Client: My target is an archaeal peptidyl-tRNA hydrolase: MTMVMVTRRDLKLSVGKLAAQCGHAVMECALRAKKEIPRSLEKYRREGARKIVLTVKNLKDLELLYDQVQGYGMICHLVRDAGHTEIPSGTVTVLGIGPASRKEIDKFTSELQLH

My starting nanobody is: EVQLVESGGGLVQPGGSLTLSCAASGSISSFNIMAWYRQAPGKKRELVAGIFSDGDIIYMDSVKGRFTISRDNAKNSVYLQMNSLRAEDTAVYYCAAILPSMFDVTAYWGQGTLVTVSS

The predicted pose of the binder on its target:
């Protein structure tokens, strides 16, 4: 079982801002998984709650992935920034995906660059 | 580089059917997903259906049970059978070939074919 956070290279977020945005993605995906797939969430946690941070070029690429993941029916969440310092309010920053099996995650992400 | 050409759009009455075709200039089996998107006036482009290289299929909720995506690798073609058409299905339909990579998510788009559903 794996959870993935897909970030945008074009935003050039500071380490702290990126960490916070990824944290939001993890929280929302886990909350949805608790409601919708609680047994899979428990398996994910028992296996060590593996998390991978990947990157895509820009918003367009992120939205293409989101469409596919959402259409496939996996747990996912688009994080929108509250607009504090580095970027405009409402900017999409991170796509959270999972938890899901490695096989399912790989269908969308196996070729993507690590952050 | 792949070129995609859609055909089969037109005017149809509610409840009617159309088959859209997408012909590719190269092998479609090399793409992670072949997909149909649509864009109605004033709306964002949205995913309608997709078929993965391993044969798995996805549909948006509003078309599930009415639309069927299929492919013919020998003809490098992807099809969208649209049944029980409704006015809200009116849009320009686009074929897309999508290949995620280390550097970007490469997408090739066709020109689009117009589907109009009206009385």
């Amino acid at each position: 079982m794996t959870m993935v956070m897909v970030t945008r290279r074009d935003l050039k977020l500071s380490v702290g801002k990126l960490a916070a945005q990824c944290g939001h993605a993890v929280m929302e995906c886990a909350l949805r998984a608790k409601k919708e797939i609680p047994r899979s969430l428990e398996k994910y946690r028992r296996e060590g709650a593996r998390k991978i941070v990947l990157t895509v070029k820009n918003l367009k690429d992120l939205e293409l992935l989101y469409d596919q993941v959402q259409g496939y029916g996996m747990i996912c969440h688009l994080v929108r920034d509250a607009g504090h310092t580095e970027i405009p309010s409402g900017t999409v920053t991170v796509l959270g995906i999972g938890p899901a099996s490695r096989k399912e995650i790989d269908k969308f992400t196996s070729e993507l660059q690590l952050h | 580089e792949v070129q995609l050409v859609e055909s089969g759009g037109g005017l149809v009455q509610p409840g009617g059917s159309l088959t859209l075709s997408c012909a590719a200039s190269g092998s479609i089996s090399s793409f992670n997903i072949m997909a149909w998107y649509r864009q109605a006036p004033g709306k964002k482009r949205e995913l309608v259906a997709g078929i993965f290289s391993d044969g798995d299929i996805i549909y948006m909720d509003s078309v599930k049970g009415r639309f069927t995506i299929s492919r013919d690798n020998a003809k490098n073609s992807v099809y969208l059978q649209m049944n029980s058409l409704r006015a809200e299905d009116t849009a320009v339909y686009y074929c897309a070939a999508i290949l995620p990579s280390m550097f970007d998510v490469t997408a090739y788009w066709g020109q689009g074919t117009l589907v109009t559903v009206s009385s």

Where do they meet?

Consultant: Mainly along the target's helices. Numbering each chain sequentially, the binder's CDR2 covers target Gly71, Tyr72, Lys107 and Phe108, its CDR3 reaches Arg9, Asp61 and Leu64, and CDR1 and the framework also contribute. All structures and outcomes here are computed rather than measured, so real binding may differ.

Client: What about Ile98 to Val with Phe103 to Tyr?

Consultant: That is predicted to be harmful. Originally, Ile98 grazes target Leu64 and Gln68, and the Phe103 backbone hydrogen-bonds to target Arg9. The variant has no reliable placement, leaving the cause unclear. The starting design remains our template, the best so far.

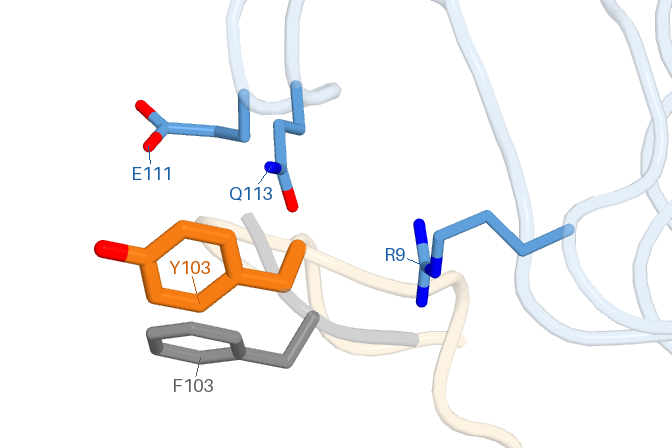
Phe103 to Tyr near target Arg9, Glu111 and Gln113, with the old side chain gray, the new orange and target residues blue. Only one of the repeated predictions is pictured each time, with dashes for its possible hydrogen bonds; a bond that most other predictions lack is treated as absent in the text.

Client: And Ile33 to Gln with Val105 to Lys?

Consultant: The prediction is very harmful. Ile33 rests against target Gln68, and Val105 against Asp61 and Leu64, but the variant's position is uncertain. Putting a charge beside that leucine may be costly, though either mutation could be responsible.

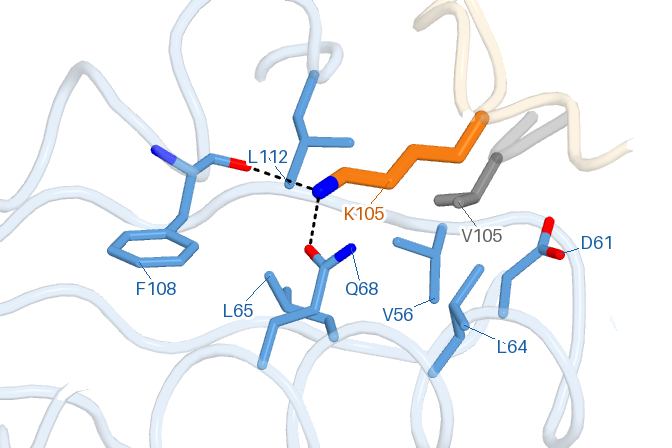
Val105 to Lys near target Asp61, Leu64 and Leu65.

Client: Phe103 to Gly with Val105 to Leu?

Consultant: This pair is predicted to be helpful and enters the template. Position 103 trades its bond to target Arg9 for backbone-to-backbone hydrogen bonds with Glu111 and Gln113, perhaps because glycine lets the loop approach closely. Leu105 keeps target Asp61 and exchanges Leu64 for Leu112, while binder Tyr37 picks up Leu64.

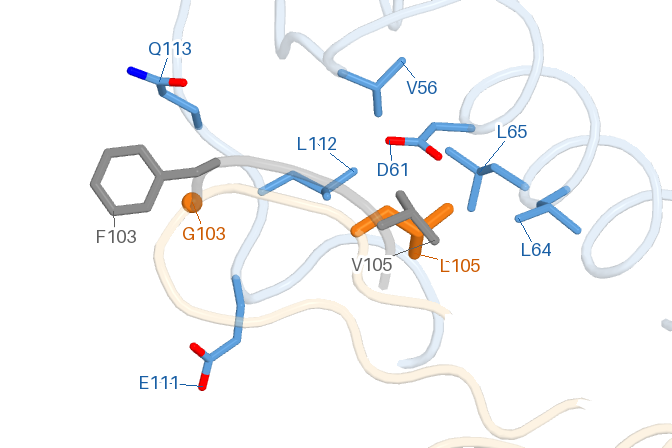
Phe103 to Gly and Val105 to Leu near target Asp61, Glu111, Leu112 and Gln113.

Client: Asn32 to Gln with Asp54 to Gln?

Consultant: Together they are predicted to be harmful. Position 32 in CDR1 still bonds to the backbone of target Lys107, but position 54 in CDR2 loses its salt bridge to that lysine. Binder Phe52 also loses its packing there, as does binder Tyr37 against target Leu64.

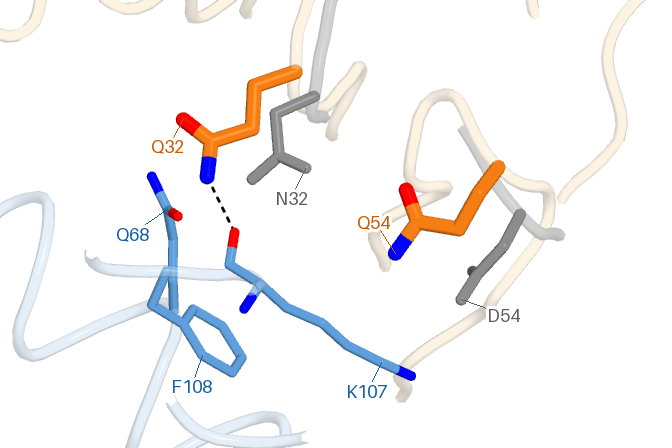
Asn32 to Gln and Asp54 to Gln near target Gln68, Lys107 and Phe108.

Client: Asp54 to Gln alone?

Consultant: It too is predicted to be harmful. The salt bridge and binder Phe52's packing against target Lys107 disappear again. Glutamine is polar but uncharged, which suggests the negative charge matters.

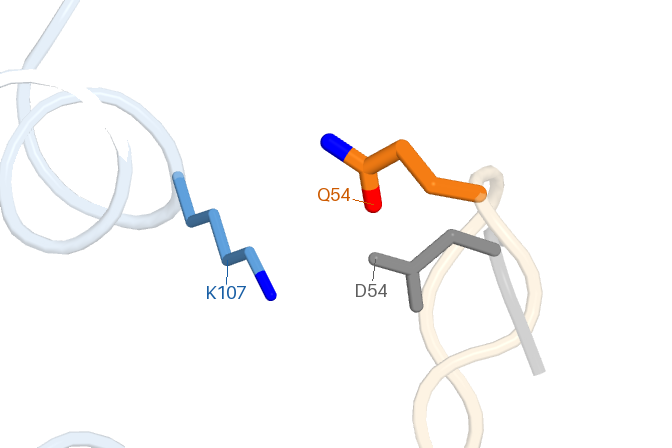
Asp54 to Gln beside target Lys107.

Client: What does Pro100 to Phe do?

Consultant: It is predicted to be helpful, and joins the template. Proline only skims target Phe108, Glu111 and Leu112, whereas phenylalanine settles against Leu65, Phe108 and Glu111, probably filling a largely hydrophobic hollow. Binder Tyr37 and Leu47 also gain contacts with target Gln68, and binder Phe52 with Tyr72.

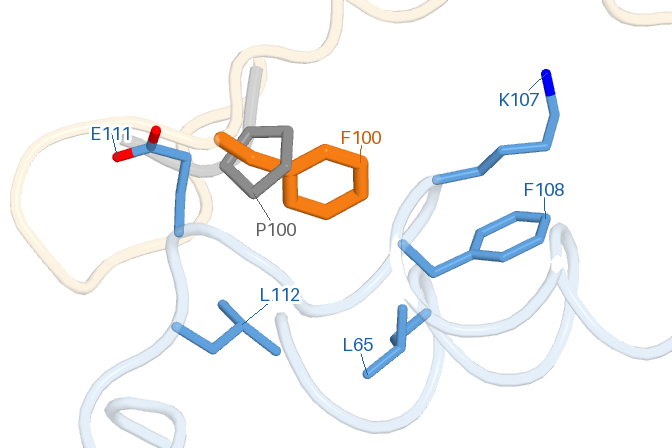
Pro100 to Phe near target Leu65, Phe108 and Glu111.

Client: Ser101 to Phe with Asp104 to Tyr?

Consultant: That design is predicted to be very harmful. Position 101 stays marginal, but Tyr104 merely leans on target Arg9, where aspartate forms a salt bridge. Backbone hydrogen bonds from binder Gly103 to target Gln113 and binder Leu105 to target Lys57 also vanish. Asp104 may anchor the loop, despite lying near the target's similarly charged Asp61.

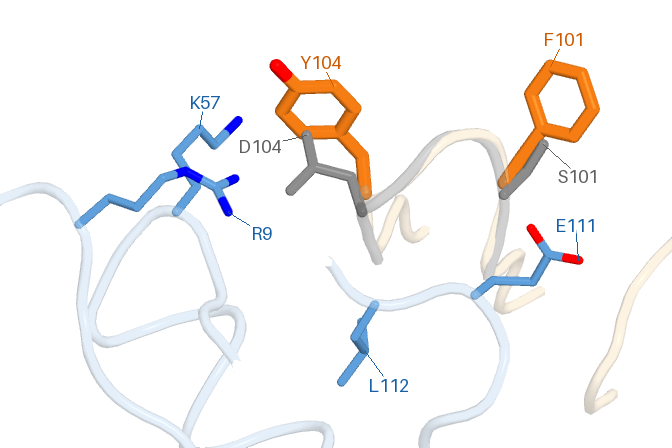
Ser101 to Phe and Asp104 to Tyr near target Arg9, Lys57 and Glu111.

Client: Phe100 to Asp?

Consultant: Strongly harmful, by prediction. The template's ring lies against target Leu65, Phe108 and Glu111, while the variant cannot be placed dependably. A carboxylate probably suits neither the hydrophobic pair nor the glutamate.

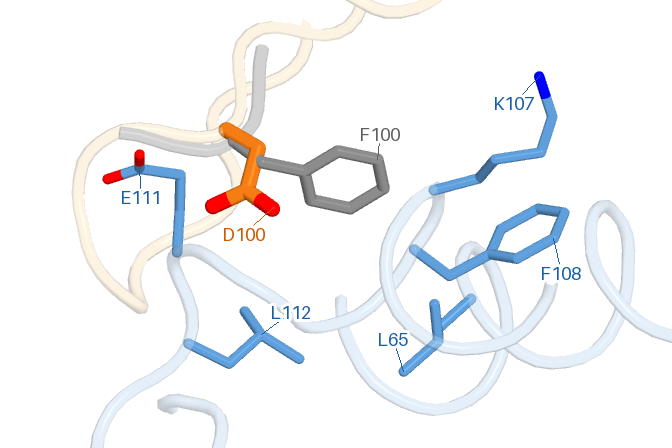
Phe100 to Asp, overlaid on the template's pose, near target Leu65, Phe108 and Glu111.

Client: Ile58 to Ser with Met102 to Gly?

Consultant: These are predicted to be helpful, and both carry forward. Ser58 gives up isoleucine's packing against target Gln68, Gly71 and Tyr72, and position 102 still just brushes Glu111. Binder Leu105 gains target Leu64, while binder Phe52 loses Lys107. These contacts don't readily explain the improvement.

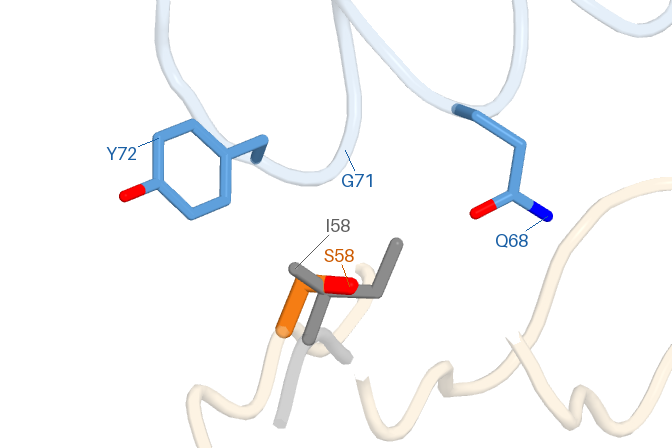
Ile58 to Ser near target Gln68, Gly71 and Tyr72.

Client: How about Phe52 to Ile with Leu105 to Phe?

Consultant: The combination is predicted to be very harmful. Both positions keep their packing partners, but 105 loses its backbone bond to target Lys57. Binder Tyr37, Phe100 and Asp104 lose packing against target Leu64, Leu65 and Lys57, respectively. The bulkier ring at 105 may displace its neighbours.

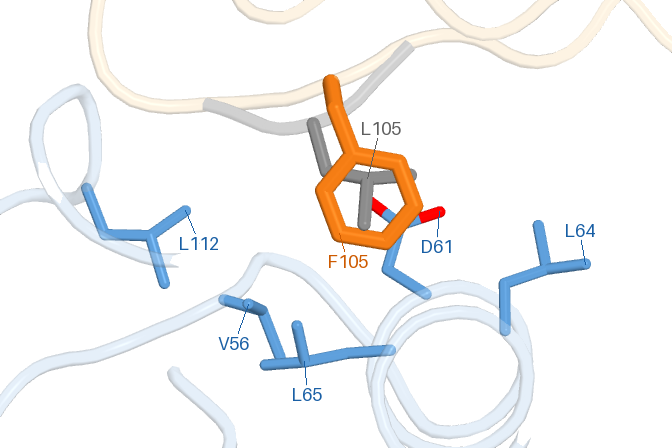
Leu105 to Phe near target Asp61, Leu64 and Leu65.

Client: Phe52 to Tyr with Tyr59 to Ser?

Consultant: A harmful effect is predicted. Tyr52 retains target Tyr72 and Phe108, and position 59 loses only a faint contact with Gly71, so the reason is unclear.

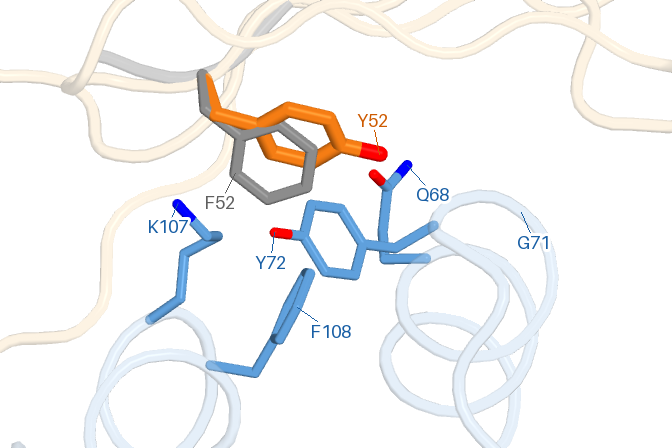
Phe52 to Tyr near target Tyr72, Lys107 and Phe108.

Client: Ser58 to Asn with Gly102 to Asn?

Consultant: They are predicted to be harmless but no better, so the template stands. Asn58 fits more closely against target Gly71 and Tyr72 and bonds to the Gly71 backbone, while position 102 remains peripheral. Extra contacts need not improve a design.

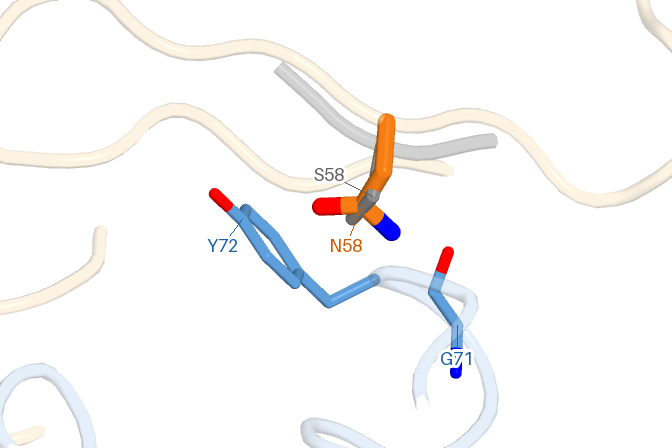
Ser58 to Asn beside target Gly71 and Tyr72.

Client: Phe52 to Leu with Ser58 to Thr?

Consultant: The prediction is neutral, leaving the template unchanged. Leu52 keeps target Tyr72 and Phe108 and adds Lys107, and Thr58 sits closer than serine to Gly71 and Tyr72. An aromatic ring at 52 seems dispensable here.

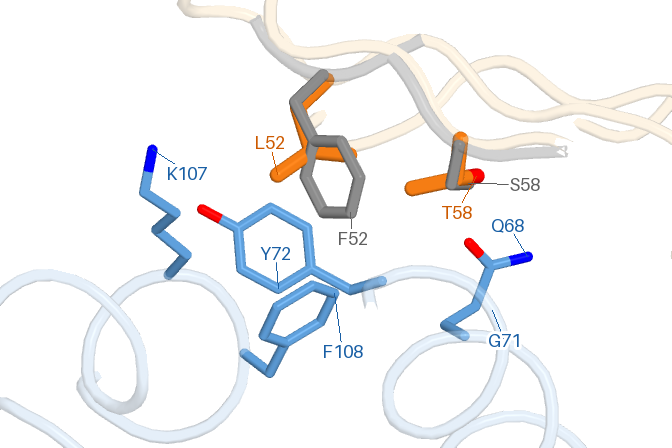
Phe52 to Leu and Ser58 to Thr near target Gly71, Tyr72 and Phe108.

Client: Ser101 to Arg?

Consultant: It is predicted to be harmless, without replacing the template. Like serine, arginine hardly reaches target Glu111, and the opposite charges form no salt bridge.

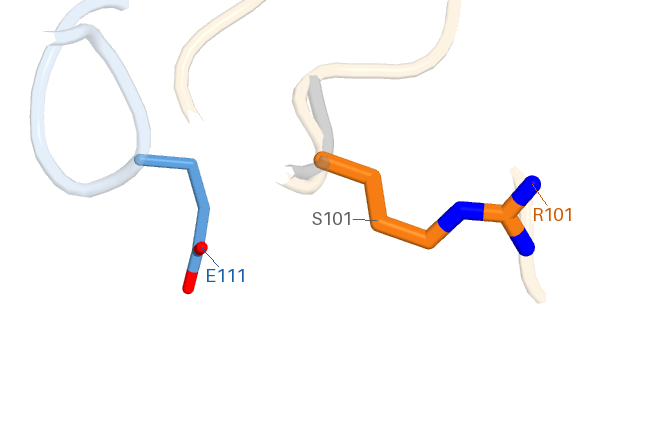
Ser101 to Arg near target Glu111.

Client: Phe100 to Leu with Leu105 to Phe?

Consultant: This is predicted to be harmful. The smaller Leu100 loses target Leu65, while Phe105 trades Asp61 for Gln68 and drops its backbone bond to Lys57. Binder Gly103 also loses its bond to target Gln113. Both mutations stay hydrophobic, so shape probably matters too.

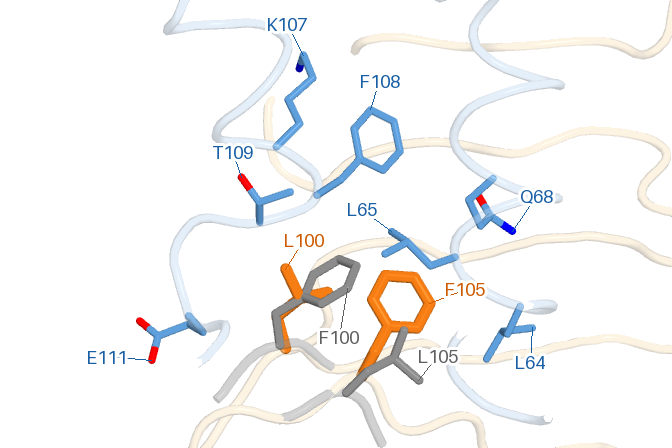
Phe100 to Leu and Leu105 to Phe near target Leu64, Leu65 and Phe108.

Client: Asp56 to Trp with Phe100 to Trp?

Consultant: The pair is predicted to be harmful. Trp100 adds contact with target Leu112 and a bond to the Phe108 backbone, but Trp56 forfeits aspartate's salt bridge to target Lys107 and hydrogen bond to Tyr72. Those losses may outweigh the gains.

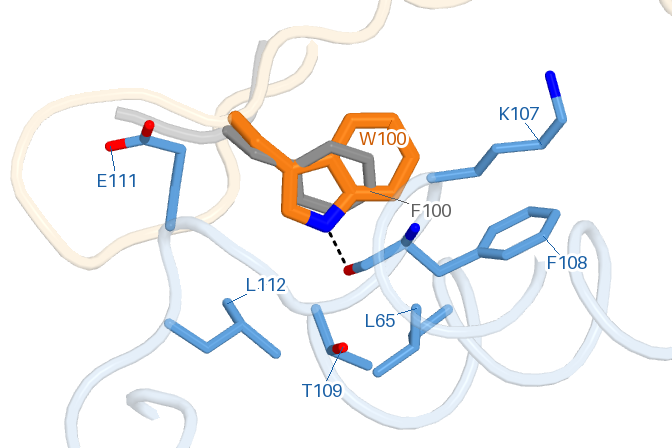
Phe100 to Trp near target Leu65, Phe108 and Leu112.

Client: Phe52 to His with Asp104 to Tyr?

Consultant: Harmful is the prediction here too. His52 leaves target Tyr72 and Phe108 for Lys107, and Tyr104 replaces the salt bridge to target Arg9 with simple packing. Binder Leu105 loses target Leu64 and its bond to Lys57, again consistent with Asp104 steadying the loop.

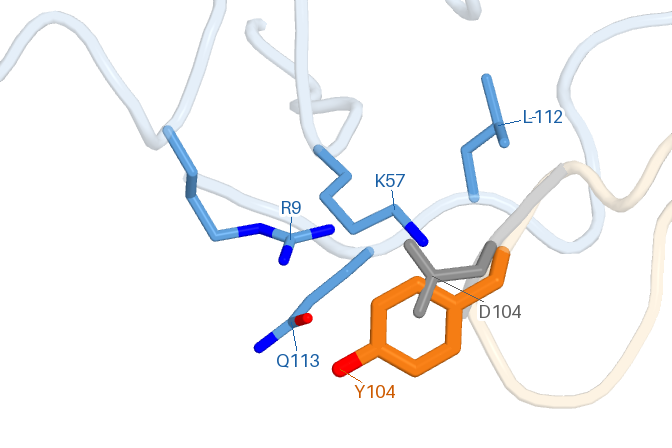
Asp104 to Tyr near target Arg9 and Lys57.

Client: Which design is best overall?

Consultant: The one combining Ile58 to Ser, Pro100 to Phe, Met102 to Gly, Phe103 to Gly and Val105 to Leu. It is predicted to be far better than the start, with a confidently modelled interface: EVQLVESGGGLVQPGGSLTLSCAASGSISSFNIMAWYRQAPGKKRELVAGIFSDGDISYMDSVKGRFTISRDNAKNSVYLQMNSLRAEDTAVYYCAAILFSGGDLTAYWGQGTLVTVSS

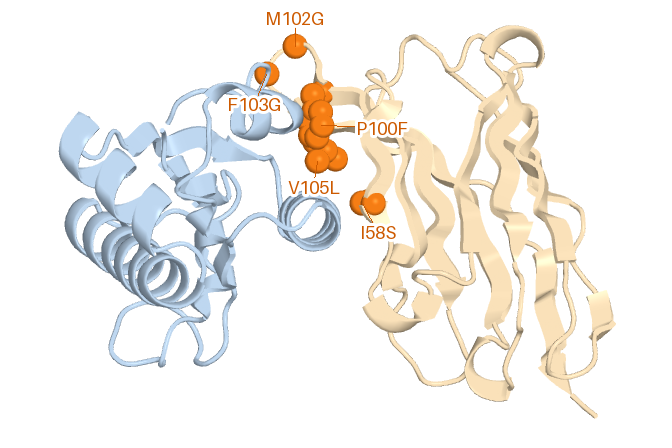
The whole complex, with the target pale blue, the binder pale orange and side chains differing from the start as orange spheres.

Client: So what does this target want?

Consultant: The predictions favor a fitted hydrophobic centre: binder Phe100 against target Leu65 and Phe108, binder Leu105 against Leu64 and Leu65, and phenylalanine or perhaps leucine at 52 against target Tyr72 and Phe108. Framework Tyr37, Leu47 and Trp109 add support along the helix carrying target Leu64 and Gln68.

Around that centre they favor acidic side chains, with binder Asp54 and Asp56 facing target Lys107 and binder Asp104 facing Arg9, plus glycine at 103 pairing with the target's backbone. Binder positions 58, 101 and 102 tolerate some variety.

They argue most directly against aspartate at 100 and removing the charge at 54. From paired mutations only, they also disfavor lysine or phenylalanine at 105 and aromatic replacements for the aspartates at 56 and 104.